User: How does this starting nanobody sit on its target, a HEAT repeat domain-containing protein from Micromonosporaceae?

Target: MGGIDDELGRFDWSRIQTYQGYAEILPHAVRGLVAAPDTKEAVRLGKWIERILLSVAGPCEGCTPVATVLVATLPEMTPAGRSVALDLLSLIGAAEITGPAHEQIGAVDVAEIRQAVAGGFRHYVAVLQTESSSEADLYSCIDLMDILAFDDPSLTATATAALKGIRTGGRNPSLAVAIENALDDLTKPSSNS

Starting design: EVQLVESGGGLVQPGGSLRLSCAASGFTFIFRNMSWVRQAPGKGLEWIGRITRLGRTYYNPSLKSLVTISRDNSKNTLYLQMNSLRAEDTATYYCATEYFYSGSIDALEYWGQGTTVTVSS

A model of the two together, with the target as the first chain:
Amino acid sequence: MGGIDDELGRFDWSRIQTYQGYAEILPHAVRGLVAAPDTKEAVRLGKWIERILLSVAGPCEGCTPVATVLVATLPEMTPAGRSVALDLLSLIGAAEITGPAHEQIGAVDVAEIRQAVAGGFRHYVAVLQTESSSEADLYSCIDLMDILAFDDPSLTATATAALKGIRTGGRNPSLAVAIENALDDLTKPSSNS
Amino acid sequence: EVQLVESGGGLVQPGGSLRLSCAASGFTFIFRNMSWVRQAPGKGLEWIGRITRLGRTYYNPSLKSLVTISRDNSKNTLYLQMNSLRAEDTATYYCATEYFYSGSIDALEYWGQGTTVTVSS
Repeated sequence: MGGIDDELGRFDWSRIQTYQGYAEILPHAVRGLVAAPDTKEAVRLGKWIERILLSVAGPCEGCTPVATVLVATLPEMTPAGRSVALDLLSLIGAAEITGPAHEQIGAVDVAEIRQAVAGGFRHYVAVLQTESSSEADLYSCIDLMDILAFDDPSLTATATAALKGIRTGGRNPSLAVAIENALDDLTKPSSNS
Repeated sequence: EVQLVESGGGLVQPGGSLRLSCAASGFTFIFRNMSWVRQAPGKGLEWIGRITRLGRTYYNPSLKSLVTISRDNSKNTLYLQMNSLRAEDTATYYCATEYFYSGSIDALEYWGQGTTVTVSS
């Protein structure tokens, strides 16, 4: 019994609602993602988790517990599993409710979802500071800086510094564009647009 | 049953402009990064650019000034605007999707059938 089992045990998955019924299958999918041996398997599991958690109508009740477990287990993941988990976290953190309240799947609180994703903030910053990080991981964490700092201005200074510190030499020039776009979002005066 | 259907190709004169469309179905379009790729006759695949689910665009540096990628999430449609077209832009143009960005054209998972653009004087 390891750290992931402790994290999964924090929640009663039989009582958590999702777009595919109650969340009993999510512990299996998350365990598989953490241990994913390659990109193909990680992507398969990531797509499955996404379909359980998200629709065009927005997030479901399962989003907070899954984000919490993914954040807590990032250090234990295989490289492939971690890359897909970072992408999932960016997707979950960006999710918005777009339907009426009676169509919500369980208790959904976007602020709690974003708080759970924000629990990984130090890990996302560390990815941006690591020269060997893959471009996929960098793009996910650039998005996470944007998403989280937009929602919580107390993160702006650290997110801005992390974005400015990304080493771009020898990488695809589009990475510099992504950094500039995120910096523009974070440095503009707040507007309701 | 993912489907990507390109349209808007055809014959155009040098210096002209053309807008390609890619209609998507069978997946949740708003969650996906989308790419354009082209293949000139007898040549390899050339990545044009990507637009992320958040609307951020990334371009092949050699094509950056010639193309603009956009998306309309309400219509599940991806667009490629091309300007100042030259004979060397004659190609079949494909839209494609991937679950997450991997930095490689080989990671593009689903492809459309392509639409042919011919630039001829």

Model: It lies across a mostly helical surface. Binder R32, R53 and R56 pair with acidic target residues, while F31, Y58, Y99, F100 and Y101 supply aromatic packing. Numbering runs sequentially along each chain, without an antibody scheme. All structures and binding outcomes here are computed predictions, not measurements.

User: What does Y99R in CDR3 do?

Model: Predicted affinity falls sharply. Y99 lies against target V43, G46 and K47 and hydrogen-bonds to the G46 backbone, whereas the arginine variant has no reliable placement. A flexible, positive side chain may suit the neighbourhood of K47 poorly.

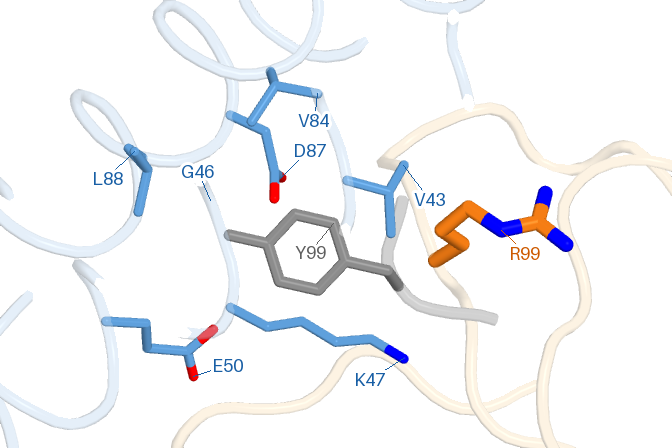
Y99R near target V43, G46 and K47, with the old side chain gray, the new one orange and target residues blue. Only one of the repeated predictions is pictured each time, with dashes for its possible hydrogen bonds; the text goes by what most predictions agree on, which may be fewer bonds.

User: And G103S+A107G, also in CDR3?

Model: The pair comes out ahead in the prediction and is carried forward. G103 only grazes target E135, but serine hydrogen-bonds to it and touches target N172. Position 107 makes no lasting contact either way. Elsewhere, Y58, Y99 and Y101 gain contacts with target V177, V84 and D143 respectively, while F100 loses target D87. The new hydroxyl may help, but neither replacement can be credited alone.

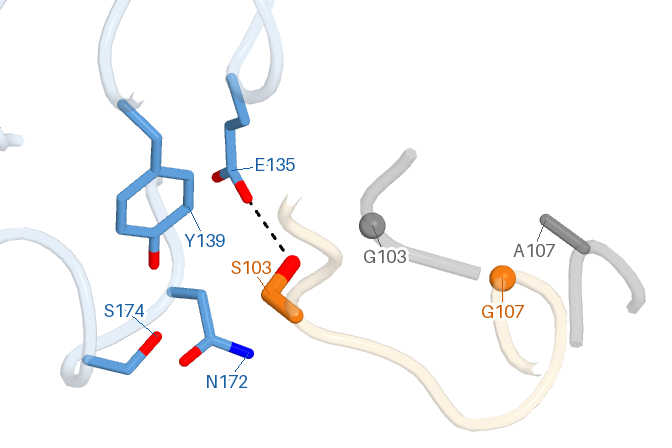
G103S+A107G with target E135, Y139 and N172.

User: What about L54Y in the binder's CDR2?

Model: The modelled interaction gets stronger, making this the best design so far. Leucine touches target D143 and I147; tyrosine keeps D143, reaches A94 and hydrogen-bonds to the S90 backbone. Its ring and hydroxyl seem to outweigh a lost salt bridge between R56 and target D146.

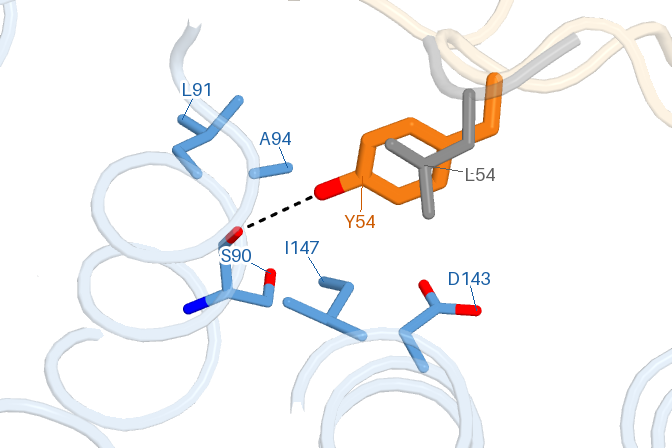
L54Y among target S90, A94, D143 and I147.

User: How does R53Y fare next door?

Model: It is a much poorer predicted binder. R53 forms a salt bridge with target D87, hydrogen-bonds to S90 and rests on L91. Tyrosine yields no dependable complex, plausibly because the charge pairing disappears.

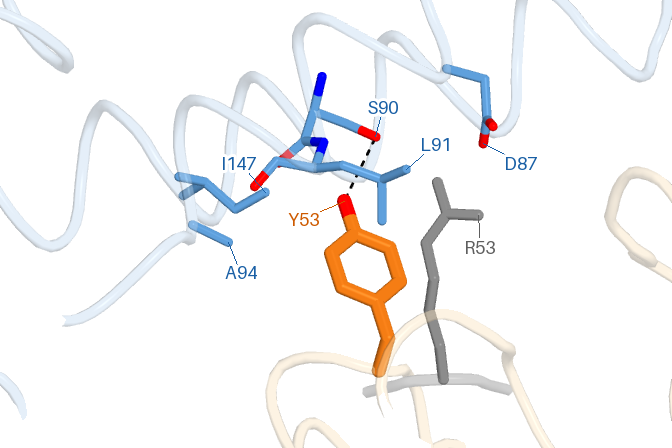
R53Y beside target D87, S90 and L91.

User: Back in CDR3, what comes of Y99H?

Model: The predicted effect is strongly negative. Y99 now contacts target V43, K47 and V84, and histidine leaves the binding position uncertain. Its smaller, more polar ring may cover those valines poorly.

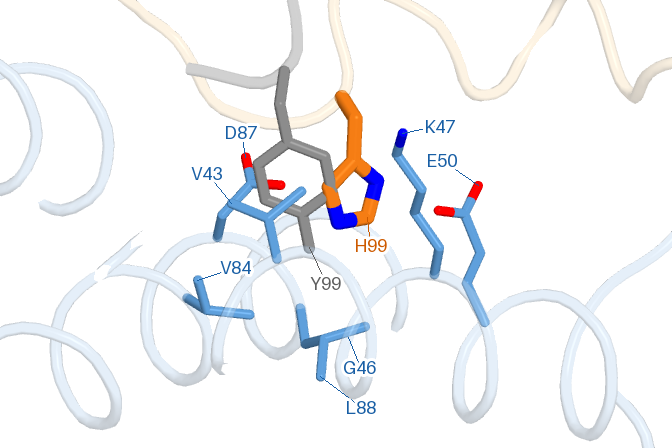
Y99H near target V43, K47 and V84.

User: And Y101L in the same loop?

Model: It comes out far behind in the prediction. Both side chains lean on target Y139, so the contacts do not explain the drop. An aromatic partner may suit that ring better.

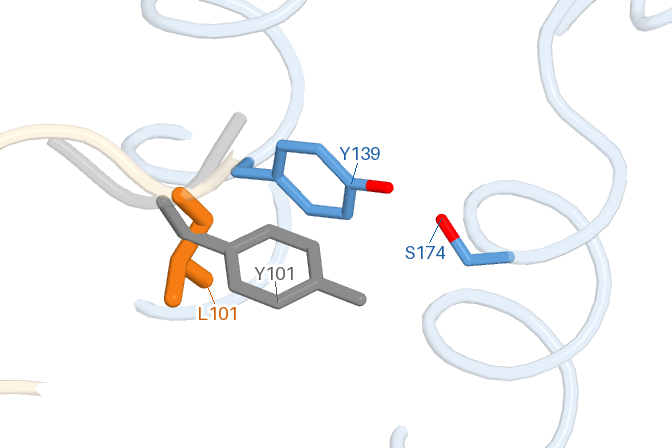
Y101L with target Y139 and S174.

User: What happens with Y54A in CDR2?

Model: The modelled interaction gets much weaker, with no convincing arrangement. A methyl group probably cannot fill the space by target A94 and D143, and it cannot make tyrosine's hydrogen bond to the S90 backbone.

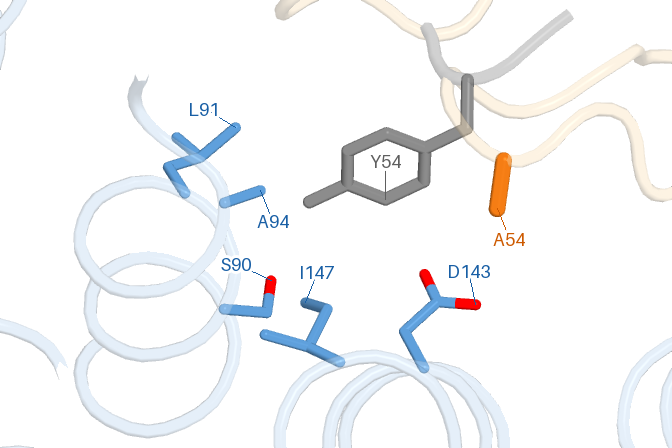
Y54A among target S90, A94 and D143.

User: How does a round with E98G in CDR3 go?

Model: Predicted affinity falls. Neither residue holds a target contact, and framework W47 even gains one with target S174, so the contacts offer no explanation. Glycine might loosen the loop.

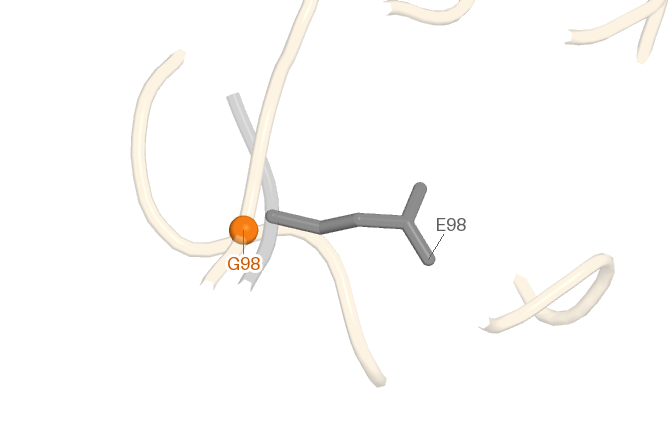
E98G, with no target residue close enough to draw.

User: What does Y58R do in CDR2?

Model: It makes a far poorer predicted binder. Y58 covers target S174, V177 and A178, while the variant cannot be placed with confidence. This uncharged patch probably offers arginine little.

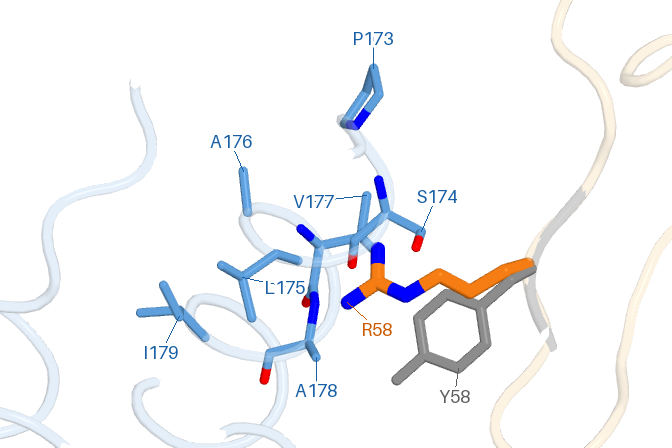
Y58R laid onto the earlier design's pose, near target S174, V177 and A178.

User: And R32Y+Y99W, spanning CDR1 and CDR3?

Model: Together their predicted effect is heavily negative, and no clear binding mode emerges. R32 gives up the charge that pairs with target E50, while position 99 grows bulkier beside target V43, K47 and V84. Either replacement, or both, could be responsible.

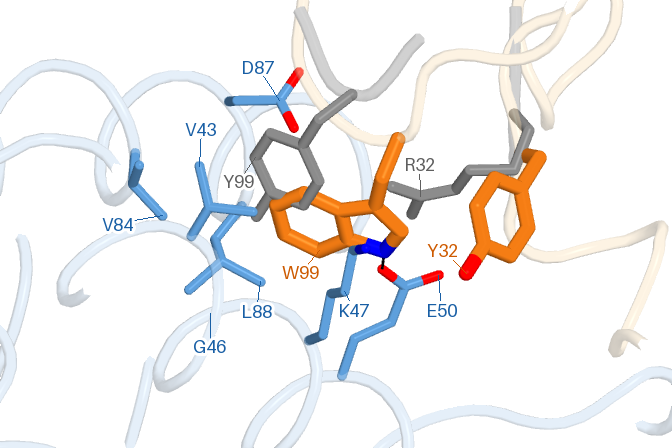
R32Y+Y99W with target V43, K47, E50 and V84.

User: What about Y58F in CDR2?

Model: Predicted affinity falls steeply. Phenylalanine keeps target A178 but trades S174 and V177 for Y139, and the nanobody shifts. Y99, F100 and S103 lose target V84, S83 and N172 respectively, although R56 regains target D146. Tyrosine's hydroxyl may therefore help position the whole interface.

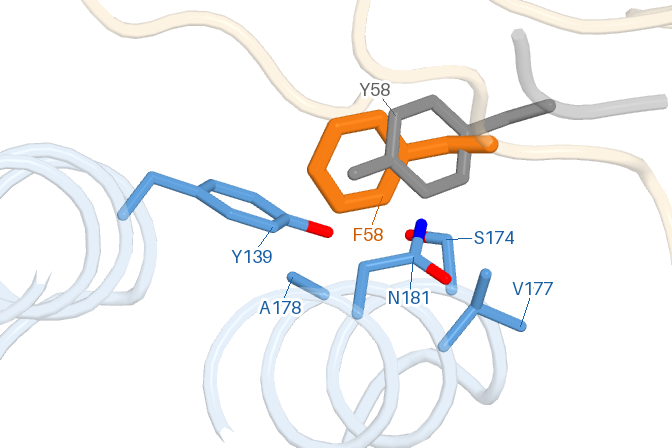
Y58F near target Y139, S174, V177 and A178.

User: How does F31L+R53E do, across CDR1 and CDR2?

Model: It lands far behind in the prediction, without a trustworthy fit. F31 normally nestles against target E50, L54, S55 and L91, and R53 pairs with target D87. Leucine may cover less surface and glutamate may repel D87, but this round cannot separate the two.

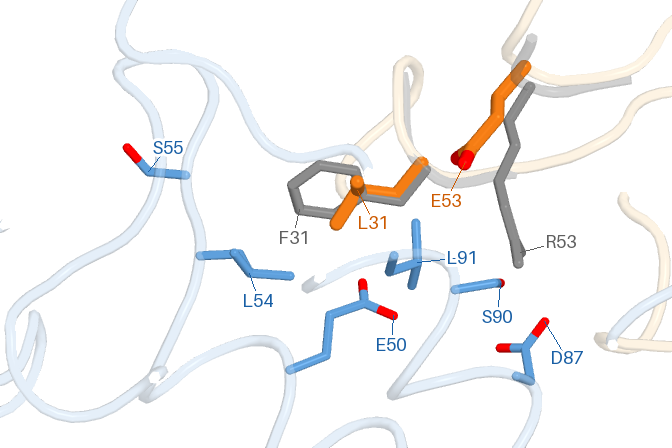
F31L+R53E laid onto the earlier design's pose, with target E50, L54, D87 and L91.

User: And F31I by itself?

Model: The modelled interaction becomes far weaker, and the nanobody's placement is unresolved. Isoleucine is still hydrophobic, which suggests that the patch around target L54 and L91 needs the shape of a flat ring.

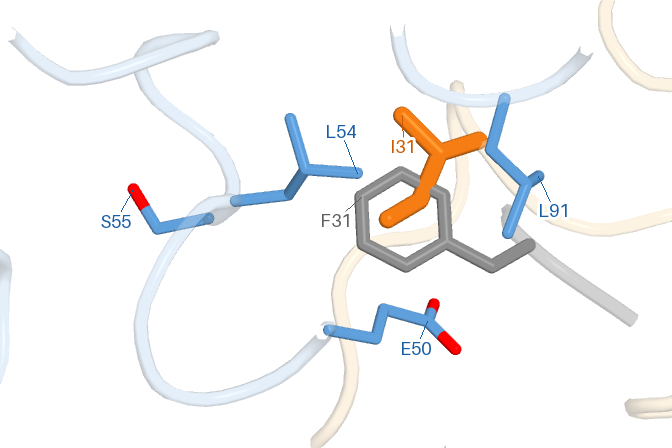
F31I among target E50, L54, S55 and L91.

User: What follows from T28E in CDR1?

Model: A large fall in predicted affinity. Both residues merely brush target V56. Meanwhile R56 gains a salt bridge to target D146 and a hydrogen bond to the N181 backbone, and framework P61 meets target P173. These contacts leave the loss unexplained.

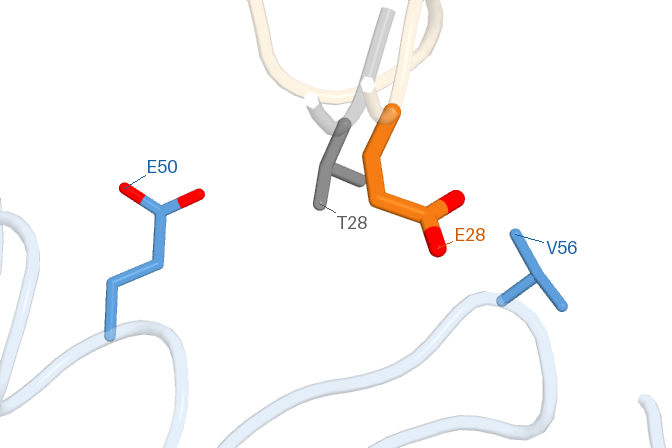
T28E near target E50 and V56.

User: How about Y101W in CDR3?

Model: It is a poorer predicted binder. Tryptophan, like tyrosine, rests on target Y139, so the contacts show no cause. It costs less than leucine does, consistent with a preference for an aromatic ring of tyrosine's size.

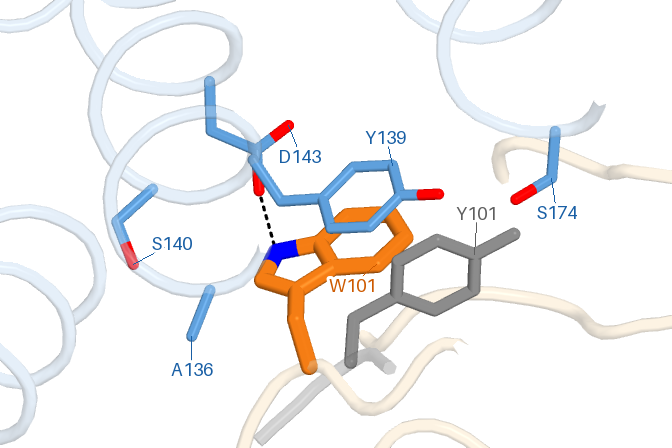
Y101W with target A136, Y139 and D143.

User: And R53P in CDR2?

Model: The predicted effect is severely negative, with no settled complex. Proline cannot reproduce arginine's bonds to target D87 and S90, and it may also distort the loop.

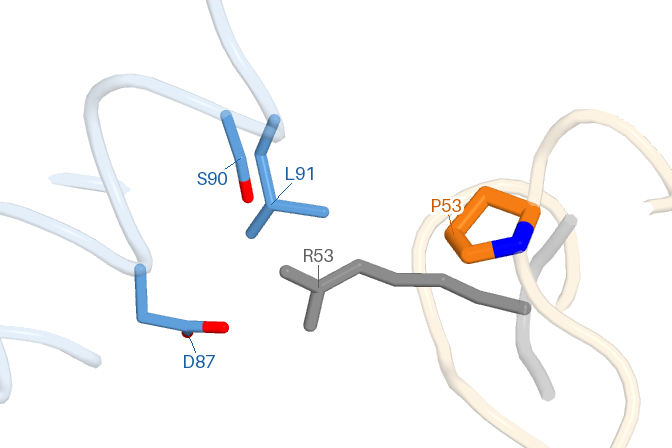
R53P beside target D87, S90 and L91.

User: What does Y54W do in that loop?

Model: Predicted affinity rises, and this becomes the best design so far. Tyrosine's hydrogen bond to the target S90 backbone goes, but tryptophan spreads over S90, L91, A94 and D143 and hydrogen-bonds to D143. Together with leucine, alanine and tyrosine, this suggests the site rewards a broad ring carrying a hydrogen-bond donor.

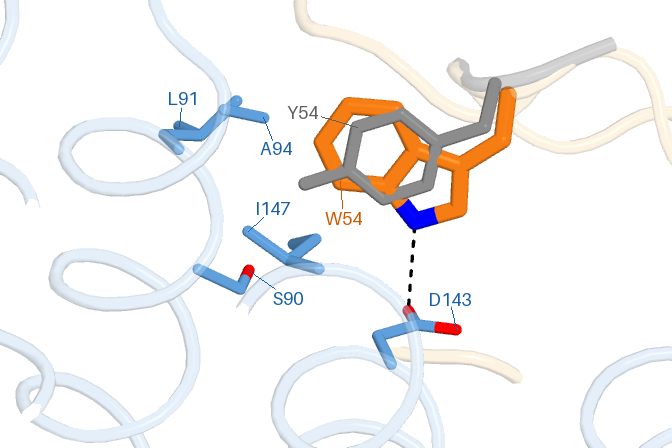
Y54W among target S90, L91, A94 and D143.

User: And Y99W alone, in CDR3?

Model: It comes out behind in the prediction. Y99 touches target V43, K47, V84 and D87, whereas tryptophan retains only K47, perhaps because it is too bulky to settle in.

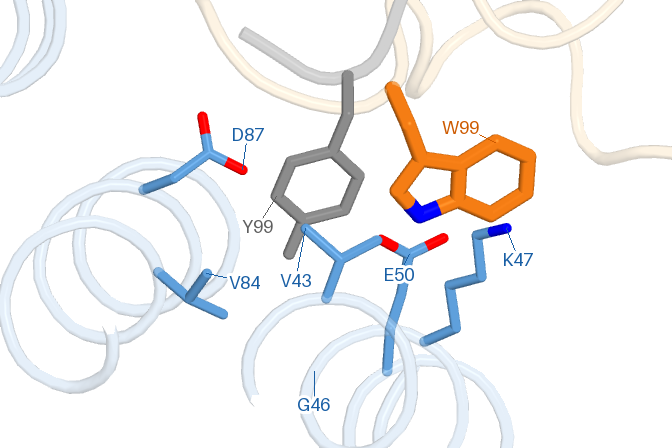
Y99W near target V43, K47, V84 and D87.

User: Which design is best overall, and what does this target want?

Model: The best carries L54W+G103S+A107G and is a far better predicted binder than the start.

Final design: EVQLVESGGGLVQPGGSLRLSCAASGFTFIFRNMSWVRQAPGKGLEWIGRITRWGRTYYNPSLKSLVTISRDNSKNTLYLQMNSLRAEDTATYYCATEYFYSSSIDGLEYWGQGTTVTVSS

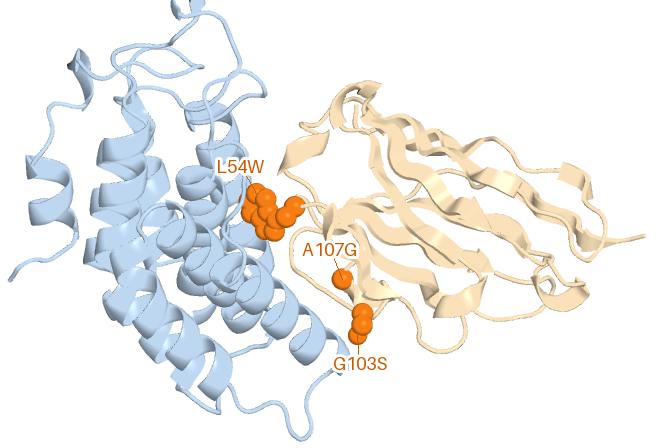
The final complex, with the target pale blue, the binder pale orange and side chains that differ from the start as orange spheres.

The predictions favor aromatic packing supported by charge pairs. On the binder, that means phenylalanine at 31 against target L54 and L91, tryptophan at 54 between target S90 and D143, and tyrosines at 58, 99 and 101. They favor arginine at 53 for target D87, and S103 together with G107, the serine ending up hydrogen-bonded to target N172.

Binder R32, R56 and E109 form salt bridges with target E50, D185 and K47 respectively, and F100 covers target V43, S83, V84 and A136, though no round isolates their contributions.

The predictions disfavor removing the positive charge at 53, shrinking 54, or exchanging interface rings for aliphatic or charged side chains. Even other aromatics fall short at the three tyrosines, and T28E and E98G warn against assuming that a position with little target contact is free to change.